A tryptophan lies on a strand of the target, beside a site built from neighboring strands and a proline-bearing loop. The target is a cyanophage baseplate Pam3 plug gp18 domain-containing protein from Acetobacteraceae, possibly just one domain of it, and its partner is an 88-residue minibinder.

Target sequence: MIYTVPLQPTAAQSMTCPIAGLQCHIWLRQLSTGLYMDLTVGTEALLRGVVCQNGTNIIRNPASLLPGRLYFTDTQGADDPTFSGLGSRFLLHYEDDTS

Starting binder: GDYDIKVTALPRFDIKEPPDPRYLLVRINEIAPNGGKVSVELYVRRGSILNVPDPKNKKVTRRFRIIRIRRDKDDPNILIFRLRPLPQ

This is the structural model for those sequences.
């Protein structure tokens, strides 16, 4: 099963959403050097300052609290995500291993 | 059509490379389709685009432009956004 996070096309956003039944907090911010993510699952900070790249699983530790894949796609090519296209051109997906 | 939403005004984030001062930080609740319990805090101004559920079909997300921002007459922490749908 694939869940798509409803991101907004803005330079900085803090989103609270349930992913795989867990309360997650996603902090996204556009800097001159890239789009960066912090991810908290429950009370545990799983990602801090990770640069977002097209197609790459942002969760680098396979034994993490969130066992699926968290990744961006570019609906118009193969570019890394930038803020103005979030939620339309650049989609953030969570895909678990059981679906 | 245009429609209005109420949002909560927040103090700006303390971040590197902050958006220019014309941007407001706000919280918007229930921004996922089908009434999903997703909230977001984000910087916006008049002219910003939001991806929110279509009021005529809440199963889908549609792009809207903020065309007007005004303060709620009863609660100073509440702003009212007038949203205009963008062409599909």
């Amino acid at each position: 099963m694939i869940y798509t996070v409803p991101l907004q096309p803005t330079a900085a956003q803090s989103m609270t959403c349930p992913i795989a039944g867990l309360q997650c907090h996603i902090w996204l911010r556009q800097l001159s050097t890239g789009l960066y993510m912090d991810l908290t699952v429950g009370t545990e900070a799983l990602l801090r300052g990770v640069v977002c790249q097209n197609g790459t699983n942002i969760i680098r530790n396979p034994a993490s609290l969130l066992p699926g894949r968290l990744y961006f796609t570019d609906t118009q090519g193969a570019d890394d995500p930038t803020f103005s296209g979030l939620g339309s051109r650049f989609l953030l997906h969570y895909e678990d291993d059981t679906s | 059509g245009d429609y209005d939403i109420k949002v909560t005004a927040l103090p700006r984030f303390d971040i590197k490379e902050p958006p220019d001062p014309r941007y407001l930080l706000v919280r918007i609740n229930e921004i996922a389709p089908n009434g999903g319990k997703v909230s977001v805090e984000l910087y916006v101004r008049r002219g910003s685009i939001l991806n929110v559920p279509d009021p005529k079909n809440k199963k889908v997300t549609r792009r809207f432009r903020i065309i007007r921002i005004r303060r709620d007459k009863d609660d100073p922490n509440i702003l009212i956004f007038r949203l205009r749908p963008l062409p599909q």

Every structure and outcome here is a computed prediction, and none comes from an experiment.

In the starting model, the binder's third strand pairs with the target through backbone hydrogen bonds, Ser39 to target Thr16 and Glu41 to target Ser14, while a binder loop lies against the tryptophan, target Trp27. Each variant is compared with the reference, the best design up to that point. Residues belong to the binder unless marked as the target's.

## Positions 13 and 15

Phe13 and Ile15 both rest against target Trp27. What follows from changing Phe13 to Leu and Ile15 to Lys?

Computed binding goes down sharply. Neither new loop residue keeps a steady contact, and Glu17 loses target Leu31 and Ser32. The loop probably needs nonpolar cover for the tryptophan, though the two changes cannot be separated.

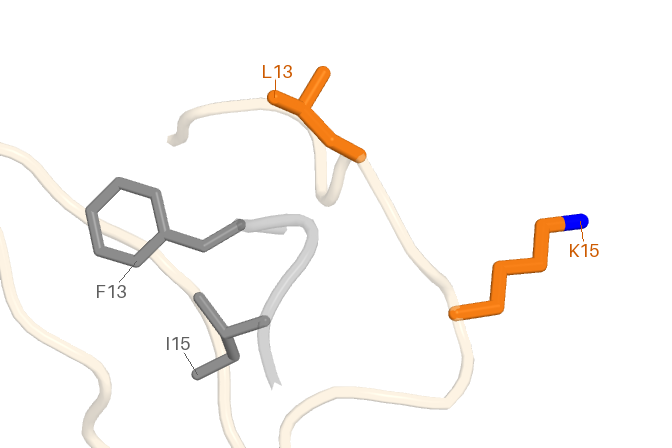
Phe13 to Leu and Ile15 to Lys, with old side chains gray and new ones orange; target residues, blue in other close-ups, are too distant to appear. Here and below, any dashes link polar atoms that lie close in one sampled model; the text goes by what most predictions agree on, which may be fewer bonds.

## Positions 15 and 43

Ile15 touches target Trp27, while Tyr43, on the third strand, meets target Ala12 and hydrogen-bonds through its backbone to target Thr10. Are Ile15 to Val and Tyr43 to Phe tolerated?

The pair is predicted to be deleterious. Both positions lose their steady contacts, and Phe13 leaves target Trp27. Removing just a methyl group and a hydroxyl appears enough to loosen this region.

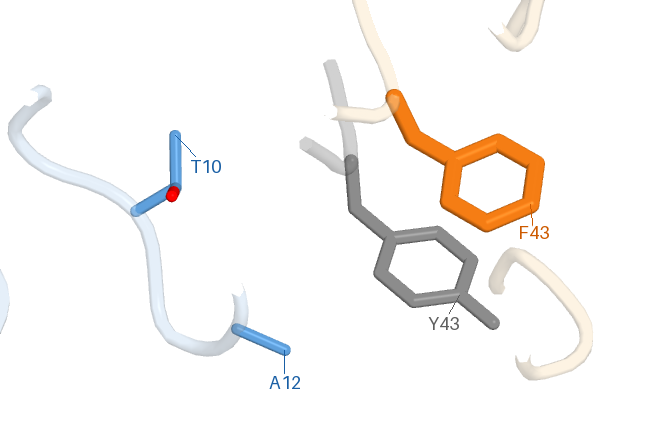
Tyr43 to Phe, with target Thr10 and Ala12.

## Positions 39 and 43

Ser39 pairs with target Thr16, and Tyr43 contacts target Thr10 and Ala12. How do Ser39 to His and Tyr43 to Ile fare?

They are expected to reduce affinity. His39 keeps the pairing and Ile43 makes a backbone bond with target Ala12, but Phe13 and Ile15 both leave target Trp27. The loop's losses may outweigh the new bond.

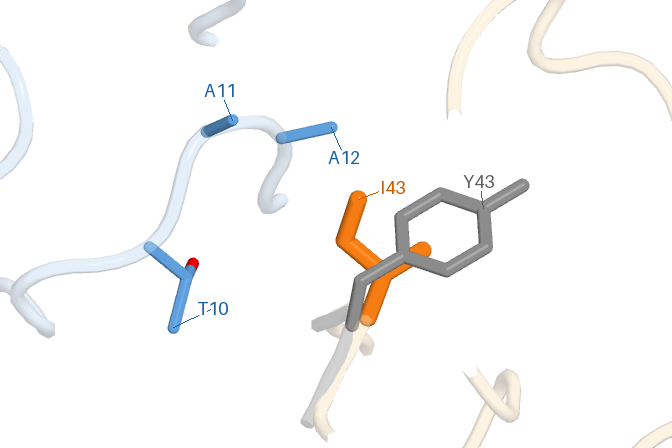
Tyr43 to Ile, beside target Thr10, Ala11 and Ala12.

## Positions 31 and 42

Ile31, on the second strand, touches target Gln8, and Leu42, on the third, sits among target Gln8, Thr10 and Gln13. What do Ile31 to Tyr and Leu42 to Asp do?

The result is computed to be strongly unfavorable. The binder can no longer be placed reliably, so its contacts are unknown. Burying a charge at 42 or crowding position 31 could be responsible.

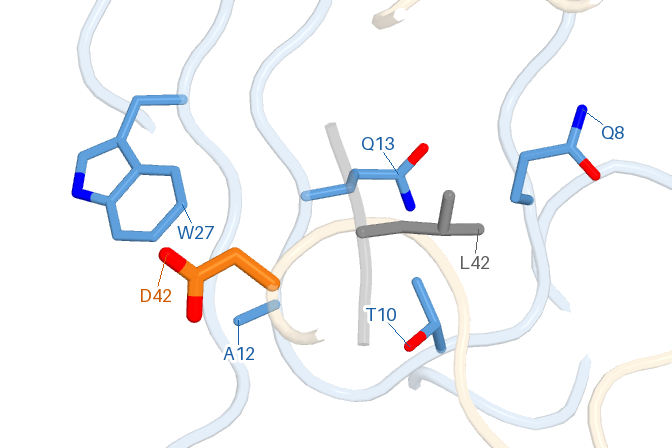
Leu42 to Asp, overlaid on the earlier pose near target Gln8, Thr10 and Gln13.

## Positions 15 and 42

Ile15 meets target Trp27, and Leu42 meets target Gln8, Thr10 and Gln13. What if both shrink, Ile15 to Val and Leu42 to Val?

Computed binding falls steeply. Val15 only grazes the tryptophan, and Tyr43 loses its bond to target Thr10, although Val42 keeps the same neighbors. The shorter side chains probably fill their spaces less snugly.

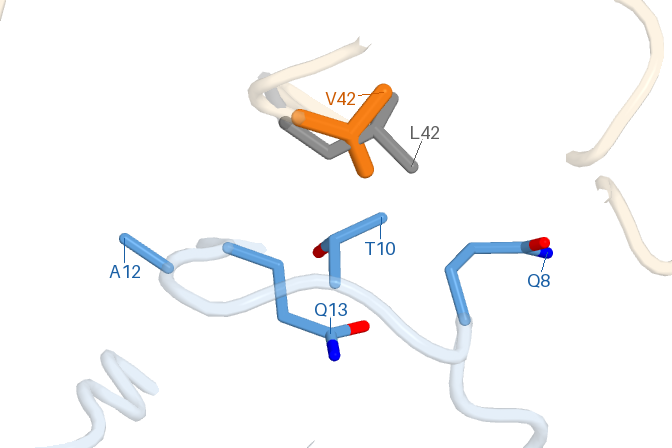
Leu42 to Val, among target Gln8, Thr10, Ala12 and Gln13.

## Positions 16 and 39

Loop residue Lys16 brushes target Leu31, and Ser39 pairs with target Thr16. What is the effect of Lys16 to Leu with Ser39 to Tyr?

A large loss of affinity is expected, and no dependable binding arrangement emerges. A bulky tyrosine might disturb the strand pairing, but the leucine could equally be at fault.

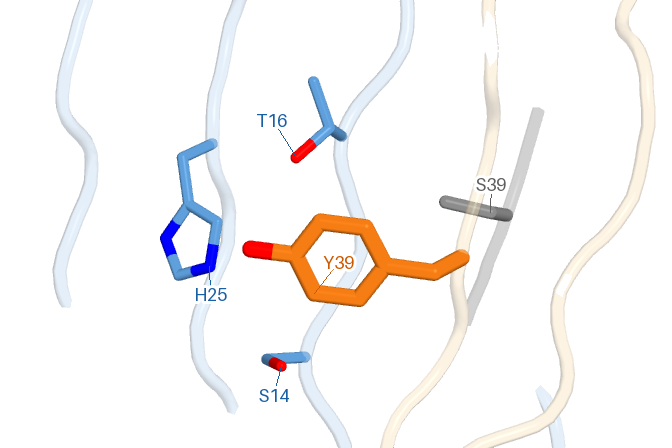
Ser39 to Tyr, with target Ser14, Thr16 and His25.

## Position 37

Lys37, early in the third strand, has only a glancing contact with target Thr16. Does Lys37 to Met matter?

It is predicted to be highly deleterious. Met37 skims target Thr16, Cys17 and Pro18, and Leu42 loses target Gln13. These small shifts do not explain so large an effect.

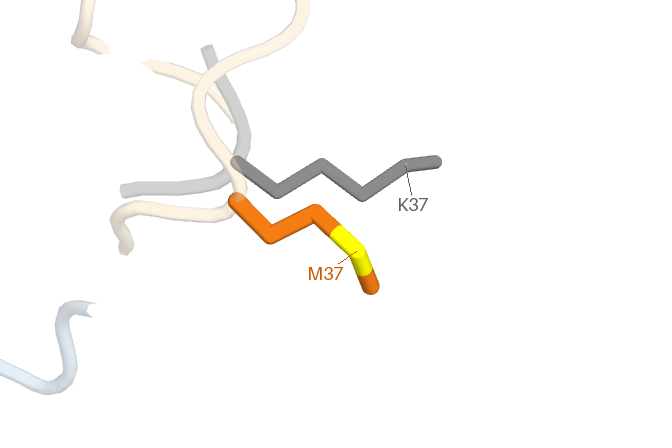
Lys37 to Met, with no target residue near enough to draw.

## Positions 31 and 41

Ile31 lies against target Gln8, and Glu41 pairs with target Ser14. What comes of Ile31 to Leu and Glu41 to Asp?

The variant is predicted to be neutral, and the starting design remains the reference. Both contacts persist, plausibly because leucine offers similar nonpolar bulk and the bond at 41 uses only backbone atoms.

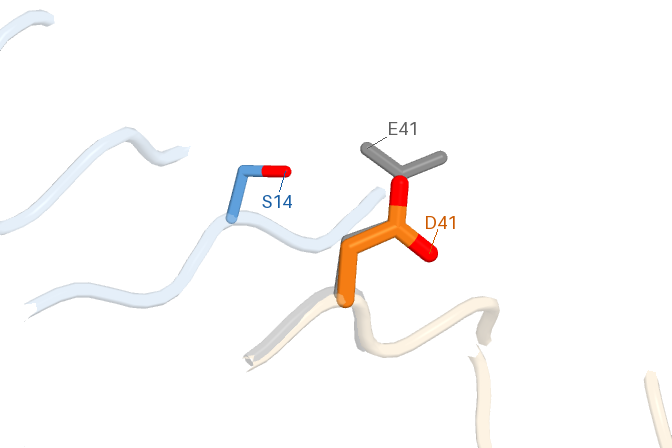
Glu41 to Asp, opposite target Ser14.

## Positions 30 and 37

Glu30, on the second strand, has no steady partner, and Lys37 just reaches target Thr16. How does the design respond to Glu30 to Tyr and Lys37 to Pro?

Computed binding goes up, and both changes enter the reference. Tyr30 settles against target Pro6, while Pro37 lightly meets target Thr16, Cys17 and Pro18. In the loop, Ile15 gains target Ala12 as Phe13 leaves target Trp27 and Glu17 leaves target Leu31. Aromatic rings often sit well on proline, making Tyr30 a plausible contributor, but neither change is tested alone.

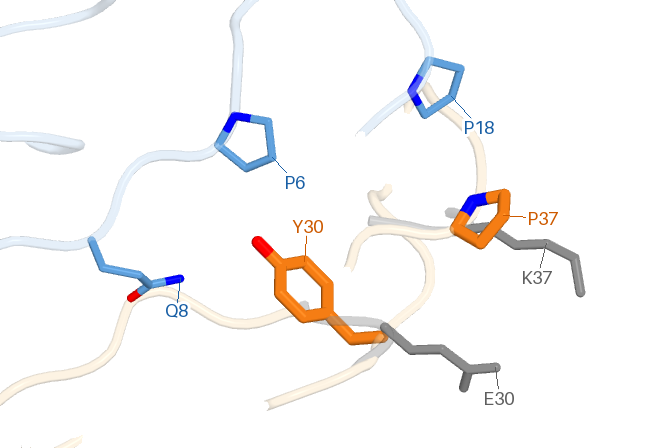
Glu30 to Tyr and Lys37 to Pro, with target Pro6, Gln8 and Pro18.

## Positions 14 and 42

Loop residue Asp14 makes no lasting contact, whereas Leu42 touches target Gln8, Thr10 and Gln13. What about Asp14 to Val and Leu42 to Ser?

Together they are computed to be unfavorable. Val14 stays unengaged. Ser42 hydrogen-bonds to target Thr10 and the backbone of target Ala12 but gives up target Gln8, suggesting that polar bonds do not repay the loss of leucine's bulk.

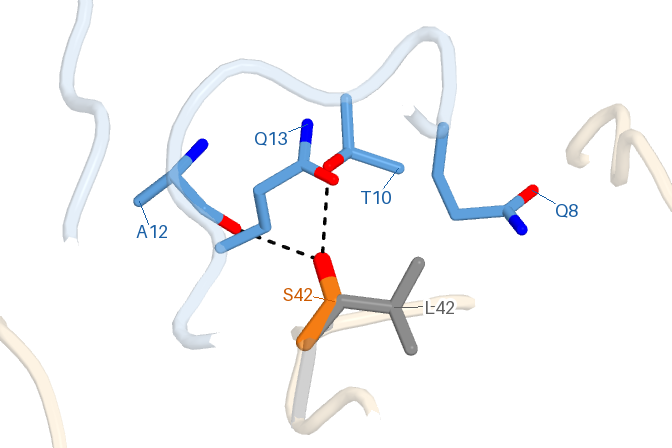
Leu42 to Ser, among target Gln8, Thr10, Ala12 and Gln13.

## Positions 17 and 42

Glu17 now lacks a steady partner, and Leu42 still meets target Gln8, Thr10 and Gln13. Where do Glu17 to Phe and Leu42 to Asn lead?

Computed binding goes down. Phe17 reaches target Ala12, Arg29 and Leu31, but Ile15 loses target Ala12 and Asn42 loses target Gln8. Again a polar residue seems a poor substitute for Leu42, though the phenylalanine may also displace Ile15.

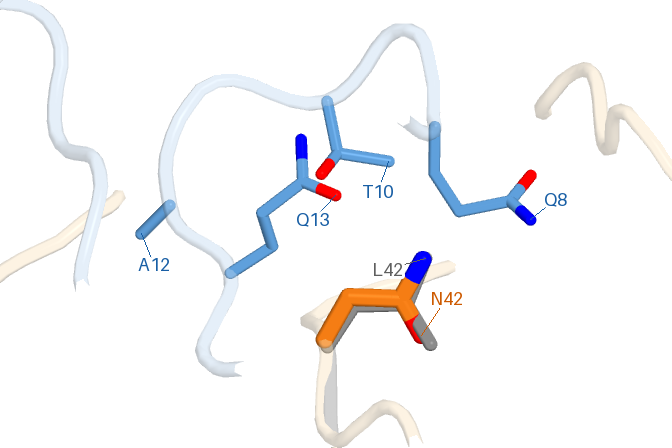
Leu42 to Asn, with target Gln8, Thr10, Ala12 and Gln13.

## Positions 40 and 49

Val40, on the third strand, contacts target Gln8 and Met15, and Ile49, on the fourth, covers target Pro9. What happens with Val40 to Leu and Ile49 to Asn?

The pair is expected to reduce affinity greatly. Leu40 keeps both partners, but Asn49 hardly reaches the proline, Val38 loses target Met15 and Ile15 loses target Ala12. Lost nonpolar cover at 49 and crowding at 40 are both plausible causes.

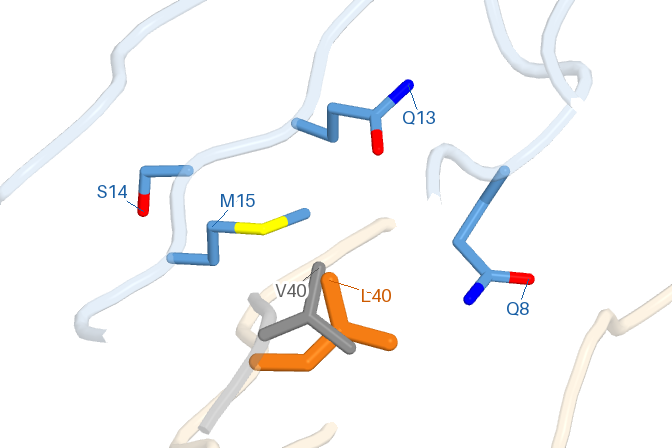
Val40 to Leu, near target Gln8, Gln13, Ser14 and Met15.

## Positions 15 and 51

Ile15 touches target Ala12. Asn51, on the fourth strand, hydrogen-bonds to the backbones of target Leu7 and Leu86. What results from Ile15 to Ala and Asn51 to Gly?

This variant is predicted to be deleterious. Ala15 has no steady contact, and Gly51 retains only the bond from its own backbone to target Gln8. Losing the amide that bridges two target loops probably contributes, as may the smaller residue at 15.

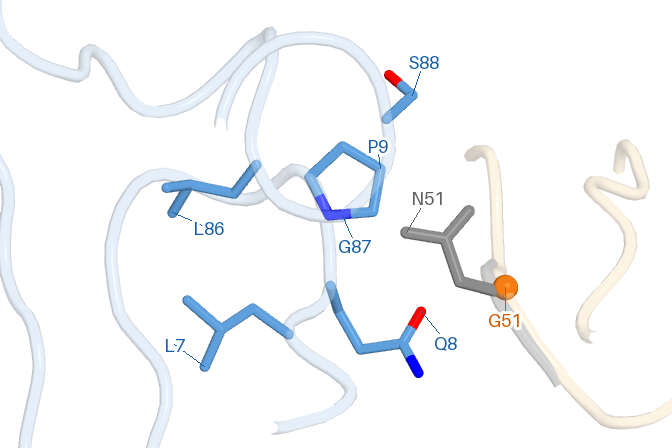
Asn51 to Gly, with target residues including Leu7, Gln8 and Leu86.

## Positions 34 and 39

Loop residue Asn34 leans on target Tyr3, and Ser39 pairs with target Thr16. Do Asn34 to Leu and Ser39 to His shift the balance?

Computed binding stays about level, so neither is kept. Leu34 trades the tyrosine for target Val5, Pro6, Cys17 and Pro18, and His39 rests on target Thr16 while preserving the pairing. Leu42 loses target Gln13, so gains and losses may cancel.

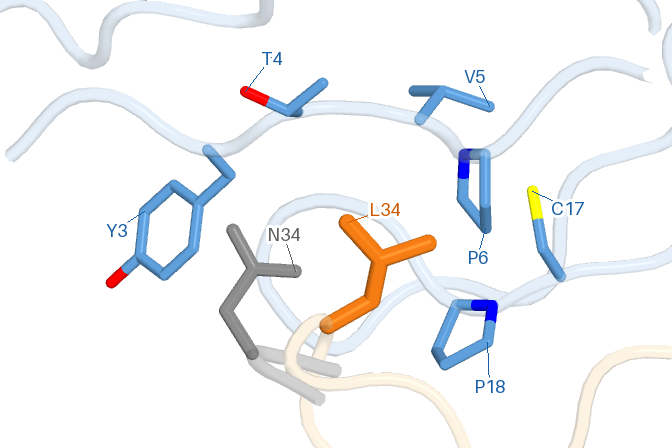
Asn34 to Leu, near target Tyr3, Val5, Pro6, Cys17 and Pro18.

## Position 36

Gly36, at the start of the third strand, scarcely reaches target Pro18. What does Gly36 to Leu bring?

It is expected to enhance affinity and joins the reference. Leu36 lies against target Tyr3 and Pro18, and likely helps by covering their rings. Nearby, Tyr30 bonds to target Gln8, Ala32 meets target Pro6 and Asn34 bonds to the backbone of target Thr4, although Ile15, Val38 and Leu42 lose some contact.

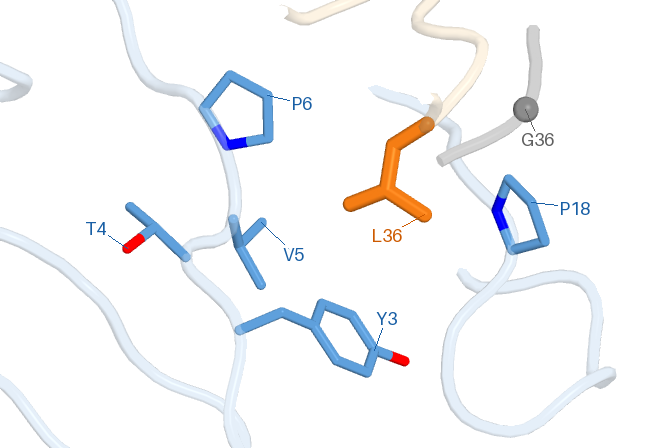
Gly36 to Leu, with target residues including Tyr3, Pro6 and Pro18.

## Positions 13 and 16

Neither Phe13 nor Lys16 holds a steady contact in this reference. How do Phe13 to Arg and Lys16 to Gly turn out?

They are computed to be favorable, and both are carried forward. Arg13 hydrogen-bonds to target Ser14, Gly16 brushes target Ala12, and the backbone of Ile15 gains a bond to target Trp27. Arginine's reach and glycine's flexibility may together reseat the loop, though their shares are unknown.

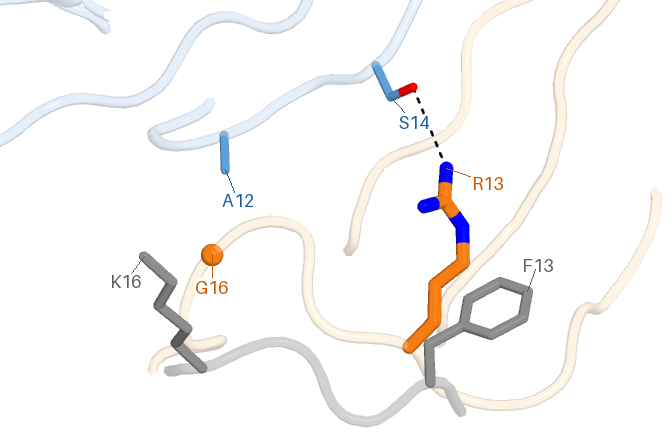
Phe13 to Arg and Lys16 to Gly, with target Ala12 and Ser14.

## Positions 13 and 50

Arg13 bonds to target Ser14, while Leu50, on the fourth strand, skims target Gln8 and Pro9. What is the outcome of Arg13 to Asp and Leu50 to Met?

Computed binding drops. Asp13 has no steady contact, and Met50 stays as peripheral as the leucine. The likelier cause is that aspartate is too short to reach the serine.

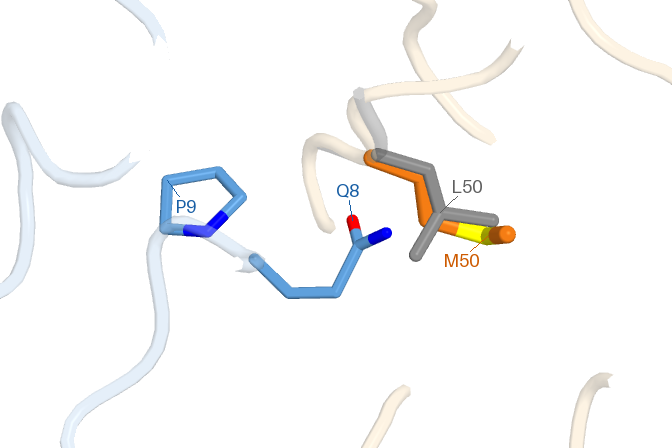
Leu50 to Met, beside target Gln8 and Pro9.

## Position 15

Ile15 rests on target Ala12 and bonds through its backbone to target Trp27. How does Ile15 to Arg compare?

The change is predicted to be deleterious. Arg15 lies along target Trp27 and bonds to target Ser14, but Arg13 loses its own bond to that serine. The new arginine seems merely to take over a neighbor's partner while sacrificing the isoleucine's contacts.

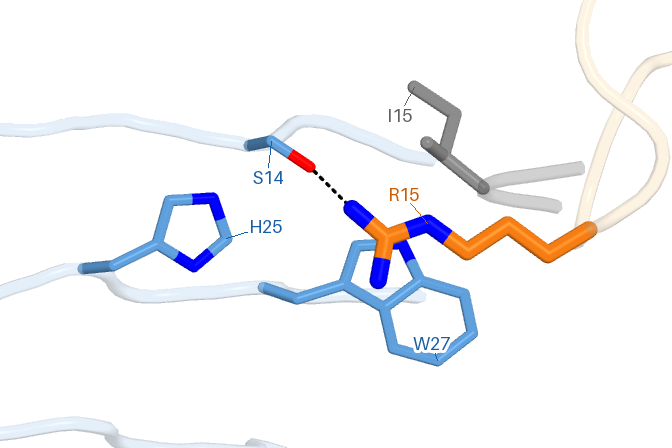
Ile15 to Arg, with target Ser14, His25 and Trp27.

## Positions 3 and 15

The binder's Tyr3, on its first strand, has no steady contact, while Ile15 engages target Ala12 and Trp27. What do Tyr3 to Phe and Ile15 to Asp produce?

The combination is computed to be unfavorable. Neither new residue holds on to the target, and Arg13 loses target Ser14. A charge in place of the isoleucine probably unsettles the loop.

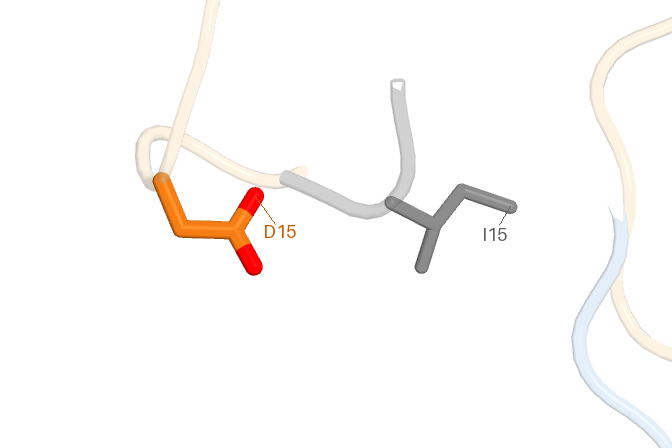
Ile15 to Asp, with no target residue within drawing distance.

## What this target wants

The best design overall carries Phe13 to Arg, Lys16 to Gly, Glu30 to Tyr, Gly36 to Leu and Lys37 to Pro. Its computed binding is far better than the start's, and its interface is modelled with confidence.

Final binder: GDYDIKVTALPRRDIGEPPDPRYLLVRINYIAPNGLPVSVELYVRRGSILNVPDPKNKKVTRRFRIIRIRRDKDDPNILIFRLRPLPQ

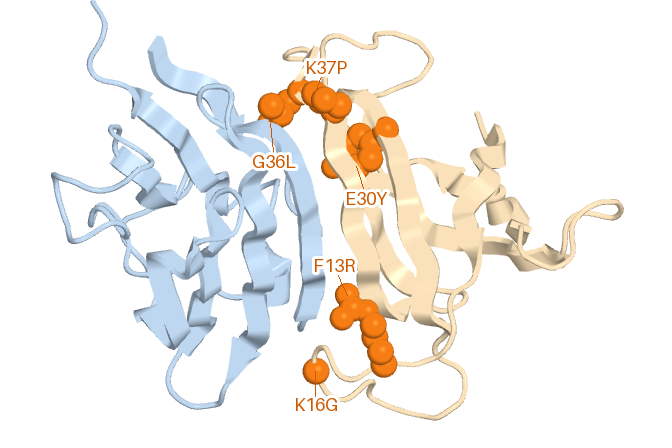
The final complex, with the target pale blue, the binder pale orange and side chains that differ from the start as orange spheres.

The predictions favor a binder strand that pairs with target Thr16 and Ser14 through the backbones of positions 39 and 41, where side chains have some latitude. Around it they favor nonpolar residues: Leu36 on target Tyr3 and Pro18, Val40 on target Met15, Leu42 among target Gln8, Thr10 and Gln13, and Ile49 on target Pro9. Only Leu36 shows a predicted gain by itself. Tyr30 on target Pro6 is favored together with Pro37, and Arg13 at target Ser14 together with Gly16. Ile15 holds the loop by target Ala12 and Trp27, and the amide of Asn51 links two target loops.

Variants that shorten or charge position 15, make 42 smaller or polar, enlarge 40 while making 49 polar, or remove the side chain at 51 are all predicted to bind less well, though mostly on the evidence of paired changes. Methionine at 37 is disfavored by itself. Overall, the predictions favor covering the target's rings with nonpolar side chains while keeping the existing close fits intact.